# Designing a minibinder against the streptococcal helicase BlpT

The target is Helicase BlpT from Streptococcus, and the sequence used may be just one domain of it. The site is a largely helical surface that mixes nonpolar and charged side chains. A 93-residue minibinder meets it with helices 1 and 3.

Target sequence: MVDTQVIRDALRLLEDLQSQFATTAPNSYDDRRMRDLLDEVLAVVRKSKTADNKVLIALERFHKSFSVSVGLGAAELTQPAKKAWRAYDAFHMDQVQGNLHLYGIGIGI

Starting binder: SIEEIRRELVRKFLRGGKYELERFKERTPDDDGDEVAREVARLLRYFEKQFEQLYRELRSSDGKSEEELDKLLLKYAQRLSDFTNRALRRVRR

Predicted structure:
């Protein structure tokens, strides 16, 4: 039940982020890469019924790459896209990294 | 030109540092906590050190492709992100 809620929350937040990010006008290399990161992580999340180690690792890898891209200004985010990212980032730090730590998975992966 | 690329990479890195500091501040209470103040100081010192290292590597990057320079930027940006995440976990326990 708890694992199912983590998956549902991740799916909801990532789909919202994907939707808001898709409204950006530029089709640069960086924008395409960020869209690909979302496609890849959502493919994993959509196929999963529990937040097992495979899913948590995929979420962690997504977060590291996407967060860096946001910080470097790879895309000019609209205010709704920024809000969606901040919501996912908060969820990630609270629910994904906490669960990775609890299971003893190394942060450097 | 290579000089224009290097200037753009420096600008992106500085933007990244500002982003990480803002991300840290948004996730911590606006209070007079000594722990938060110490972590902000620690973040700033770490960011400055990483900037100095990146700058040295950019100065010695003759012959590197734009892709190789982008990978260098990503390496240092990841260090800022990782350090910030660690700081957030310490103050949010």

The site includes target residues from H63 to G73 and from W85 to H101. All structures and effects described here come from computation, not experiment. Every mutation is in the binder, and each mutant is built on and compared with the baseline, the best design so far.

## Contacts around target A90 and M93

What happens when helix 1 receives E20F and R27L?

The pair is expected to enhance affinity, and this mutant becomes the baseline. E20 only grazes target S67, whereas F20 packs against target V68. L27 rests on target A90 as the arginine did, while binder Y19 loses a hydrogen bond to target S67. Nonpolar side chains plausibly suit these nonpolar partners better than charged ones, though neither mutation is tested alone.

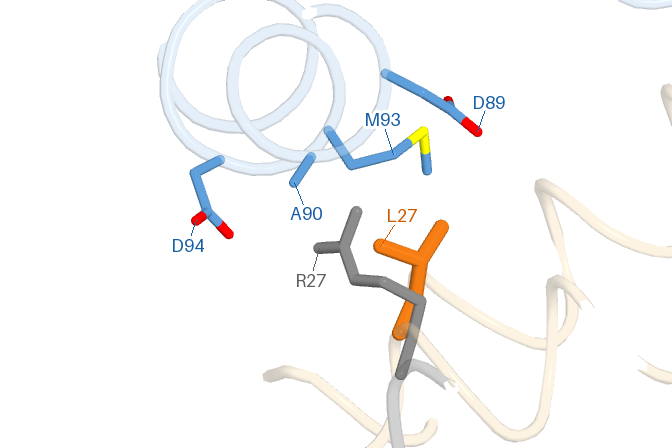
R27L near target D89, A90, M93 and D94, with the old side chain in gray, the new one in orange and target residues in blue. Dashes in these pictures mark polar contacts in a single prediction; some don't hold up in repeat predictions, and the text doesn't count them.

How does the binder respond to E26Q, Q78D, N85D and R92M together?

Affinity is expected to stay about the same, so the baseline stands. Q26 gives up a salt bridge to target R86, and D78 keeps target K64 but loses V68. D85 still lies against target M93, which M92 also contacts in place of a salt bridge to target D94. Both bridges may be dispensable, or other changes may offset their loss.

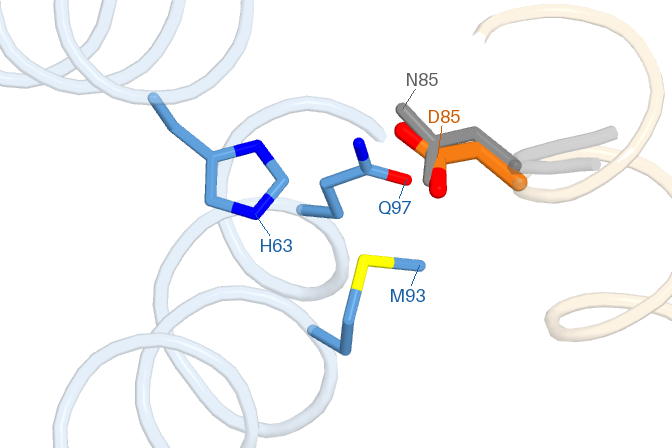
N85D beside target H63, M93 and Q97.

What is the effect of N85S with R93K?

This mutant is expected to reduce affinity and is dropped. N85 in helix 3 packs against target M93, which the shorter serine hardly reaches. In the binder's tail, K93 loses the arginine's faint contact with target H101. Poorer coverage of the methionine is a plausible cause, but the two effects cannot be separated.

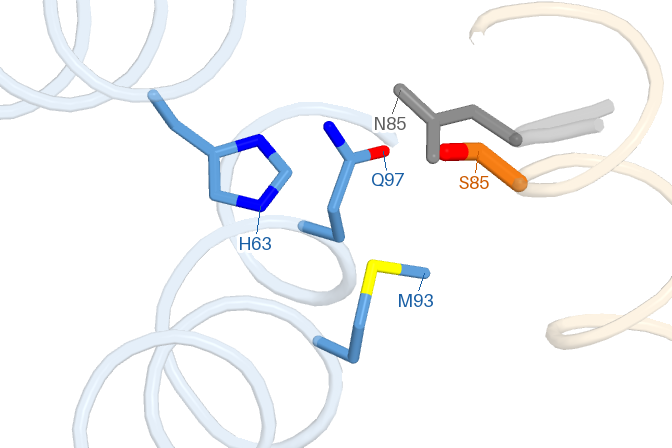
N85S beside target H63, M93 and Q97.

## Helix 1 and the surface around target G71

Does L21V in helix 1 make a difference?

No real change in affinity is expected, and L21 stays. Neither leucine nor valine makes lasting contact with the target here, so the interface probably does not register the smaller side chain.

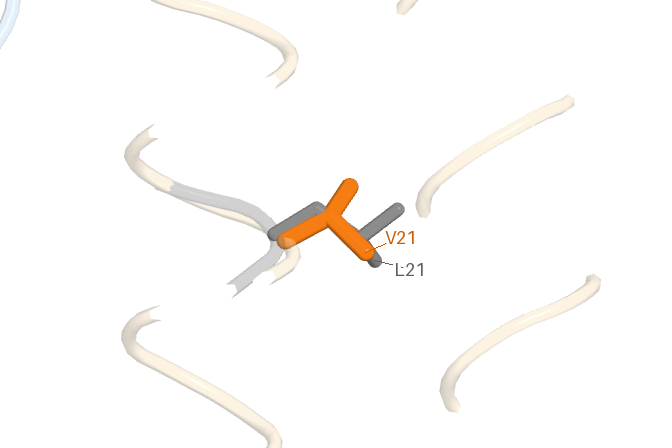
L21V, with no target residue close enough to be drawn.

What about Y19L, on the same helix?

Affinity is expected to fall sharply, and the tyrosine is kept. Y19 packs against target V70 and G71 and hydrogen-bonds to target W85. Leucine retains only the G71 contact. Binder F20 gains contact with target G71, and binder R23 with target R86, without making up the loss. The position seems to need tyrosine's combination of a broad ring and a polar tip.

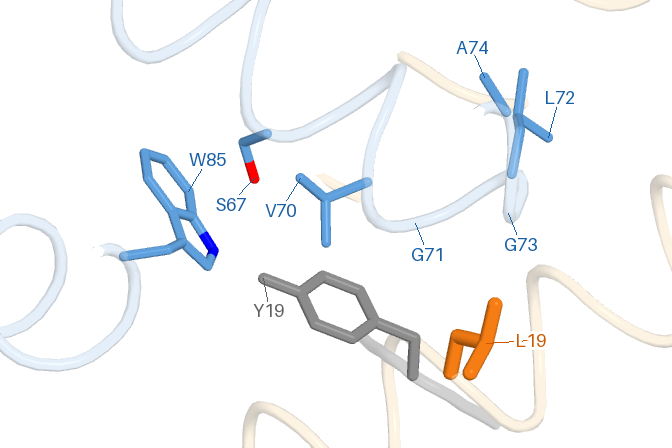
Y19L among target S67, V70, G71, L72, G73, A74 and W85.

## Target H63 to V68 and the binder's periphery

How does S81H in helix 3 fare?

The histidine is expected to enhance affinity and joins the baseline. S81 merely brushes target S67 and V68, while H81 packs against target H63 and K64 and hydrogen-bonds to S67. This mutation is made alone, so the gain belongs to it, probably because the ring fills space that serine leaves empty.

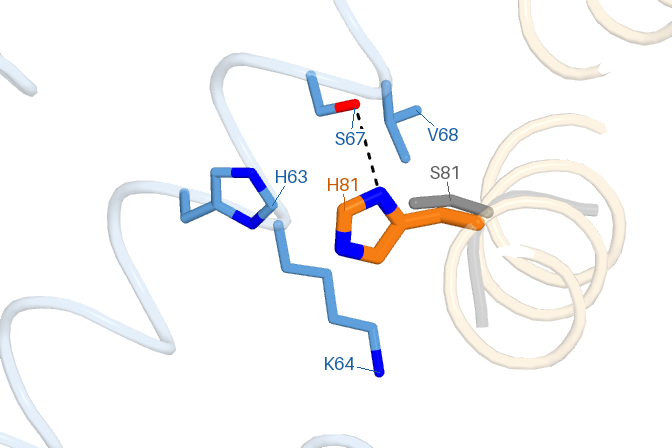
S81H beside target H63, K64, S67 and V68.

What follows from L14K in helix 1 with R86E in helix 3?

Together they are expected to reduce affinity, and neither is kept. Neither binder position holds a steady contact with the target before or after, so the contacts do not explain the loss.

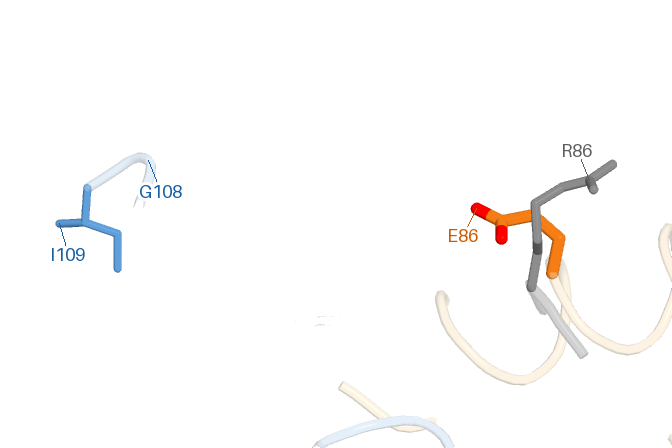
Binder mutation R86E near target G108 and I109.

## Helix 1 from target G73 to A90

What if helix 1 takes R15H, F20M, R23E and L27F at once?

A large drop in affinity is expected, and the mutant, which cannot be placed reliably on the target, is discarded. In the baseline, R15 lies against target G73, F20 against V68 and L27 against A90, while R23 forms a salt bridge with target D89. A glutamate facing that aspartate could turn attraction into repulsion, but any of the mutations may contribute.

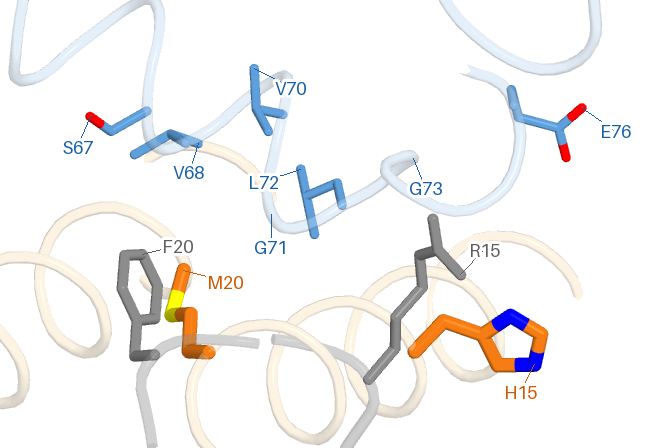
R15H and F20M near target S67, V68, V70, G71, L72, G73 and E76.

How do E4A, K12R, G16A and E26D act in combination?

They are expected to enhance affinity, and all four enter the baseline. Position 4 has no steady target contact either way. K12 scarcely touches target L72, but R12 hydrogen-bonds to its backbone. A16 preserves the backbone-to-backbone hydrogen bond with target G71 and adds packing against it. D26 trades the salt bridge with target R86 for packing and a backbone hydrogen bond. Meanwhile, binder H81 gains contact with target V68 as F20 loosens from it. A closer fit around G71 and L72 may explain the gain, although no single mutation can be credited.

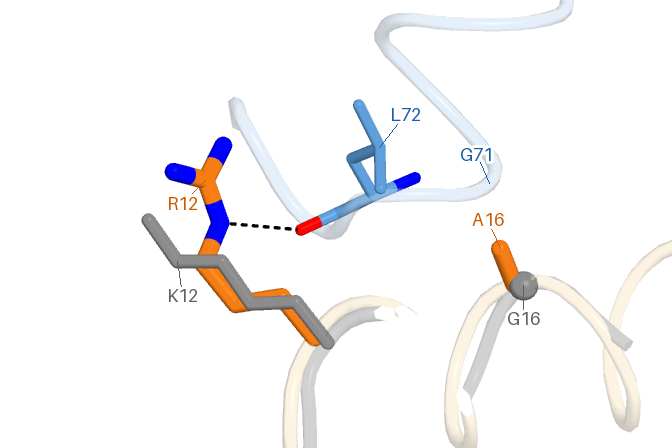
G16A and K12R beside target G71 and L72.

## Helix 3 and its partners in helix 1

What comes of combining R15N, F20I, D82W and R92N?

The set is expected to reduce affinity greatly and is rejected. No dependable binding arrangement emerges, so the new contacts are unknown. The replaced residues include R15 on target G73, F20 lightly touching target S67 and V68, and the salt bridges from D82 to target K64 and from R92 to target D94. Tryptophan cannot pair with K64 as aspartate does, which is one possible cause among several.

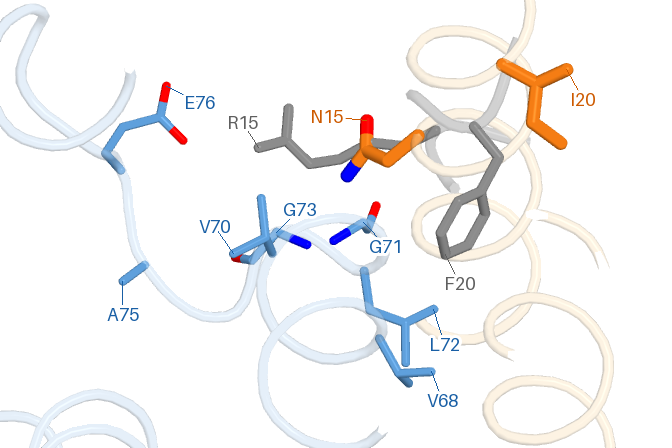
R15N and F20I, laid onto the earlier design's pose, near target V68, V70, G71, L72, G73, A75 and E76.

What does R89L do near the end of helix 3?

It is expected to leave affinity essentially unchanged and is not adopted. R89 hydrogen-bonds to target Q97 and packs against Q97 and H101. Leucine packs against target M93 and Q97 instead, and binder L27 picks up target R86. The added packing may balance the lost hydrogen bond.

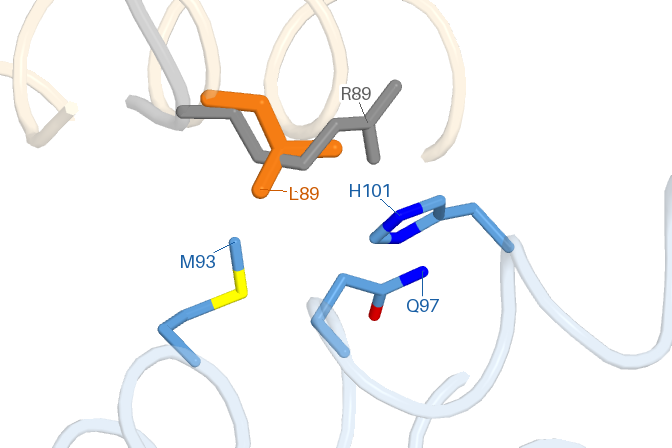
R89L beside target M93, Q97 and H101.

Where do F20H, Q78Y, H81N and L88I leave the design?

Expected affinity is about level with the baseline, which is retained. Q78 packs against target K64, while Y78 extends to S65 and V68 and hydrogen-bonds to S65. N81 keeps the bond to target S67 and the V68 contact but loses H63 and K64. H20 only skims target S67, and I88 covers target M93 as leucine did. Binder Y19 regains its bond to S67, while R23 packs less against target D89. Gains and losses may cancel.

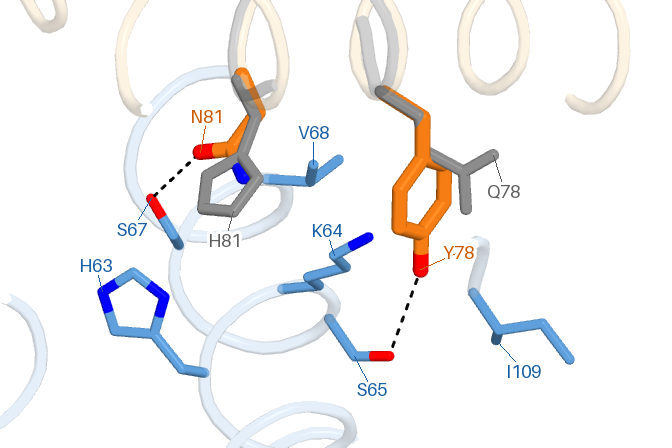
H81N and Q78Y near target H63, K64, S65, S67, V68 and I109.

What results from D26A with L73F?

The pair is expected to reduce affinity substantially and is set aside. A26 still packs against target R86 but lacks the backbone hydrogen bond. In helix 3, L73 packs against target L72, whereas F73 makes no stable target contact. The rigid ring may fit poorly where leucine sits well, though either mutation could drive the loss.

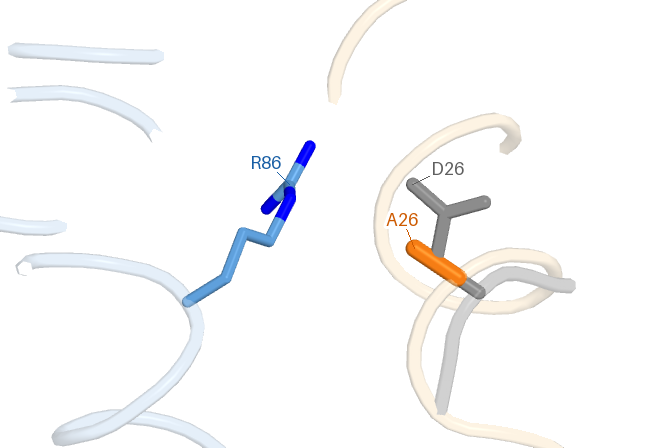
D26A beside target R86.

How does a mutant carrying L27M, A77K, D82E and R92K compare?

Much lower affinity is expected, with no trustworthy placement on the target, so the baseline holds. L27 had rested on target A90 and A77 on target L72, while D82 and R92 paired with target K64 and D94. D82E and R92K preserve charge but alter reach, and A77K puts a long, charged chain against a leucine. That last mutation is a reasonable suspect, though it is not isolated.

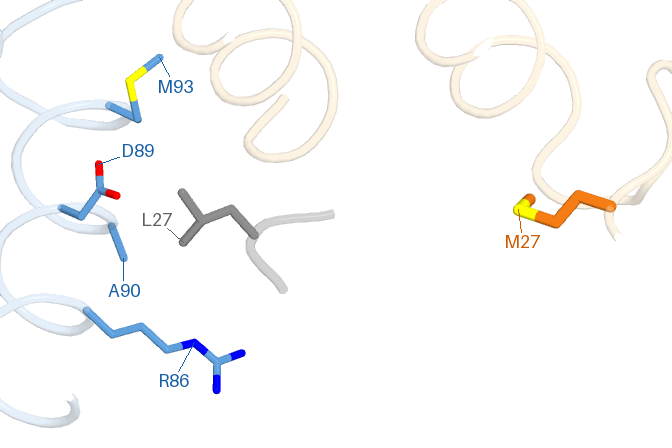
L27M, laid onto the earlier design's pose, near target R86, D89, A90 and M93.

## Helix 3 from target K64 to D94

What happens when Q78Y is paired with H81L?

Little change in affinity is expected, and neither is carried forward. Y78 again adds packing on target S65 and V68 and a hydrogen bond to S65. L81 packs against target K64, S67 and V68, giving up H63 and the bond to S67. Binder F20 gains contact with target S67, and A77 with V68. With Y78 present, at least, position 81 appears not to need its hydrogen bond.

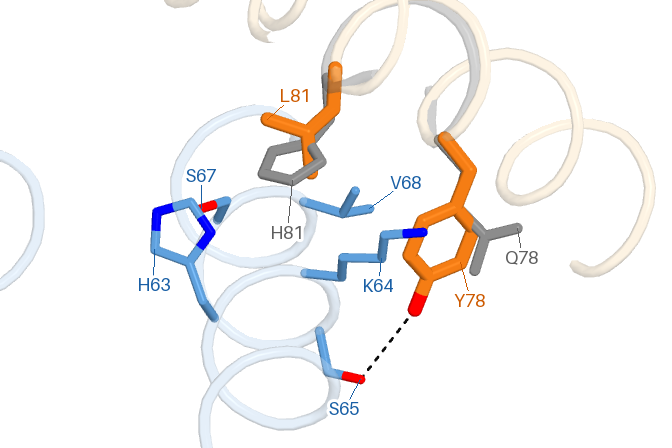
H81L and Q78Y beside target H63, K64, S65, S67 and V68.

And what does Q78Y do alone?

Here too, affinity is expected to be about the same, so Q78 remains. The tyrosine keeps target K64 and adds V68, as binder F20 and A77 also settle against V68, but no bond to target S65 appears. Extra contacts need not bring a predicted gain. The result also suggests that Y78 was not masking a large penalty at position 81.

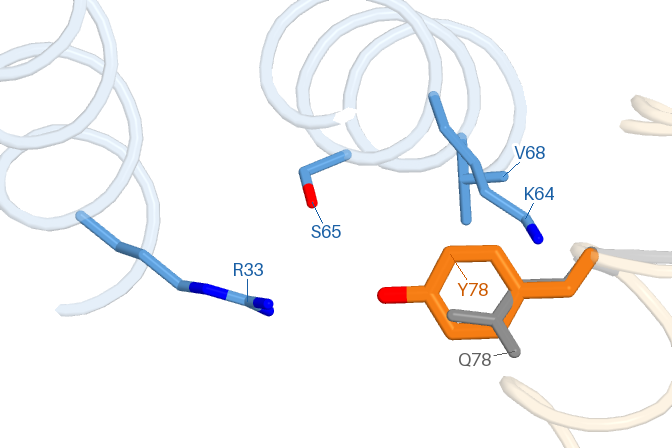
Q78Y near target R33, K64, S65 and V68.

What is the outcome of L74I with R92E?

They are expected to have little effect on affinity, and the baseline is unchanged. L74 grazes target V68, and I74 grazes both V68 and L72. E92 loses the arginine's packing on target M93 and its salt bridge to D94. Binder Q78 gains target V68, while H81 shifts its packing from V68 to S67. As with R92M, the bridge appears nonessential.

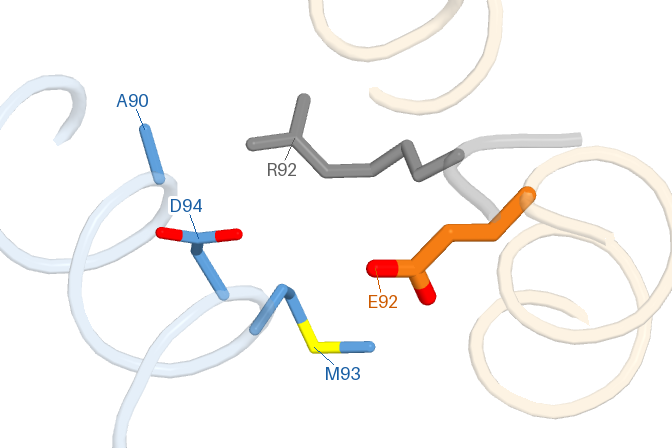
R92E near target A90, M93 and D94.

## The complete interface

The best design carries E4A, K12R, G16A, E20F, E26D, R27L and S81H. It is expected to have much higher affinity than the starting binder, and its interface is predicted with confidence.

Final binder: SIEAIRRELVRRFLRAGKYFLERFKDLTPDDDGDEVAREVARLLRYFEKQFEQLYRELRSSDGKSEEELDKLLLKYAQRLHDFTNRALRRVRR

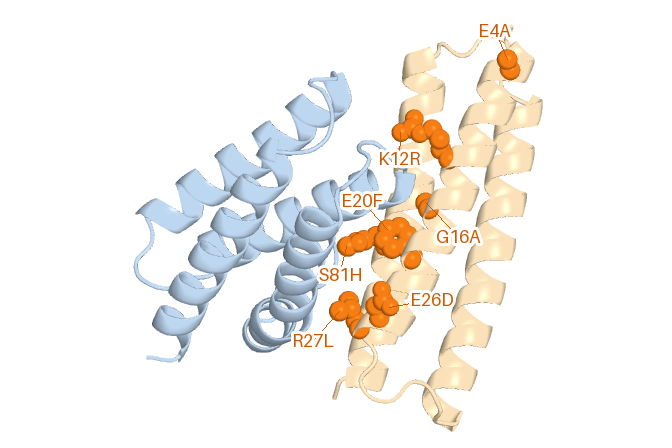
The whole final complex, with the target in pale blue, the binder in pale orange and side chains that differ from the start as orange spheres.

The predictions favor a binder that fits closely over target V70 to G73. Y19 has the clearest support, laying its ring on V70 and G71 and bonding to W85. Around it, the favored design has a small A16 against target G71, R12 reaching the L72 backbone, R15 on G73, and nonpolar L73 and A77 against L72.

Binder position 81 favors more bulk than serine against target H63 to V68. Histidine gives the predicted gain, and asparagine or leucine is tolerated alongside Y78. The best design also covers target A90 with L27 and M93 with N85 and L88, sets D26 against target R86, and pairs R23 with target D89 and D82 with target K64. Evidence for these comes from contacts and combined mutations, so it is less firm. Binder positions 21, 78, 89 and 92 allow some variation.

The predictions most clearly argue against replacing Y19 with leucine. More tentatively, they disfavor serine at binder position 85, bulkier residues at 73 and 77, alanine at 26, and a negative charge facing target D89.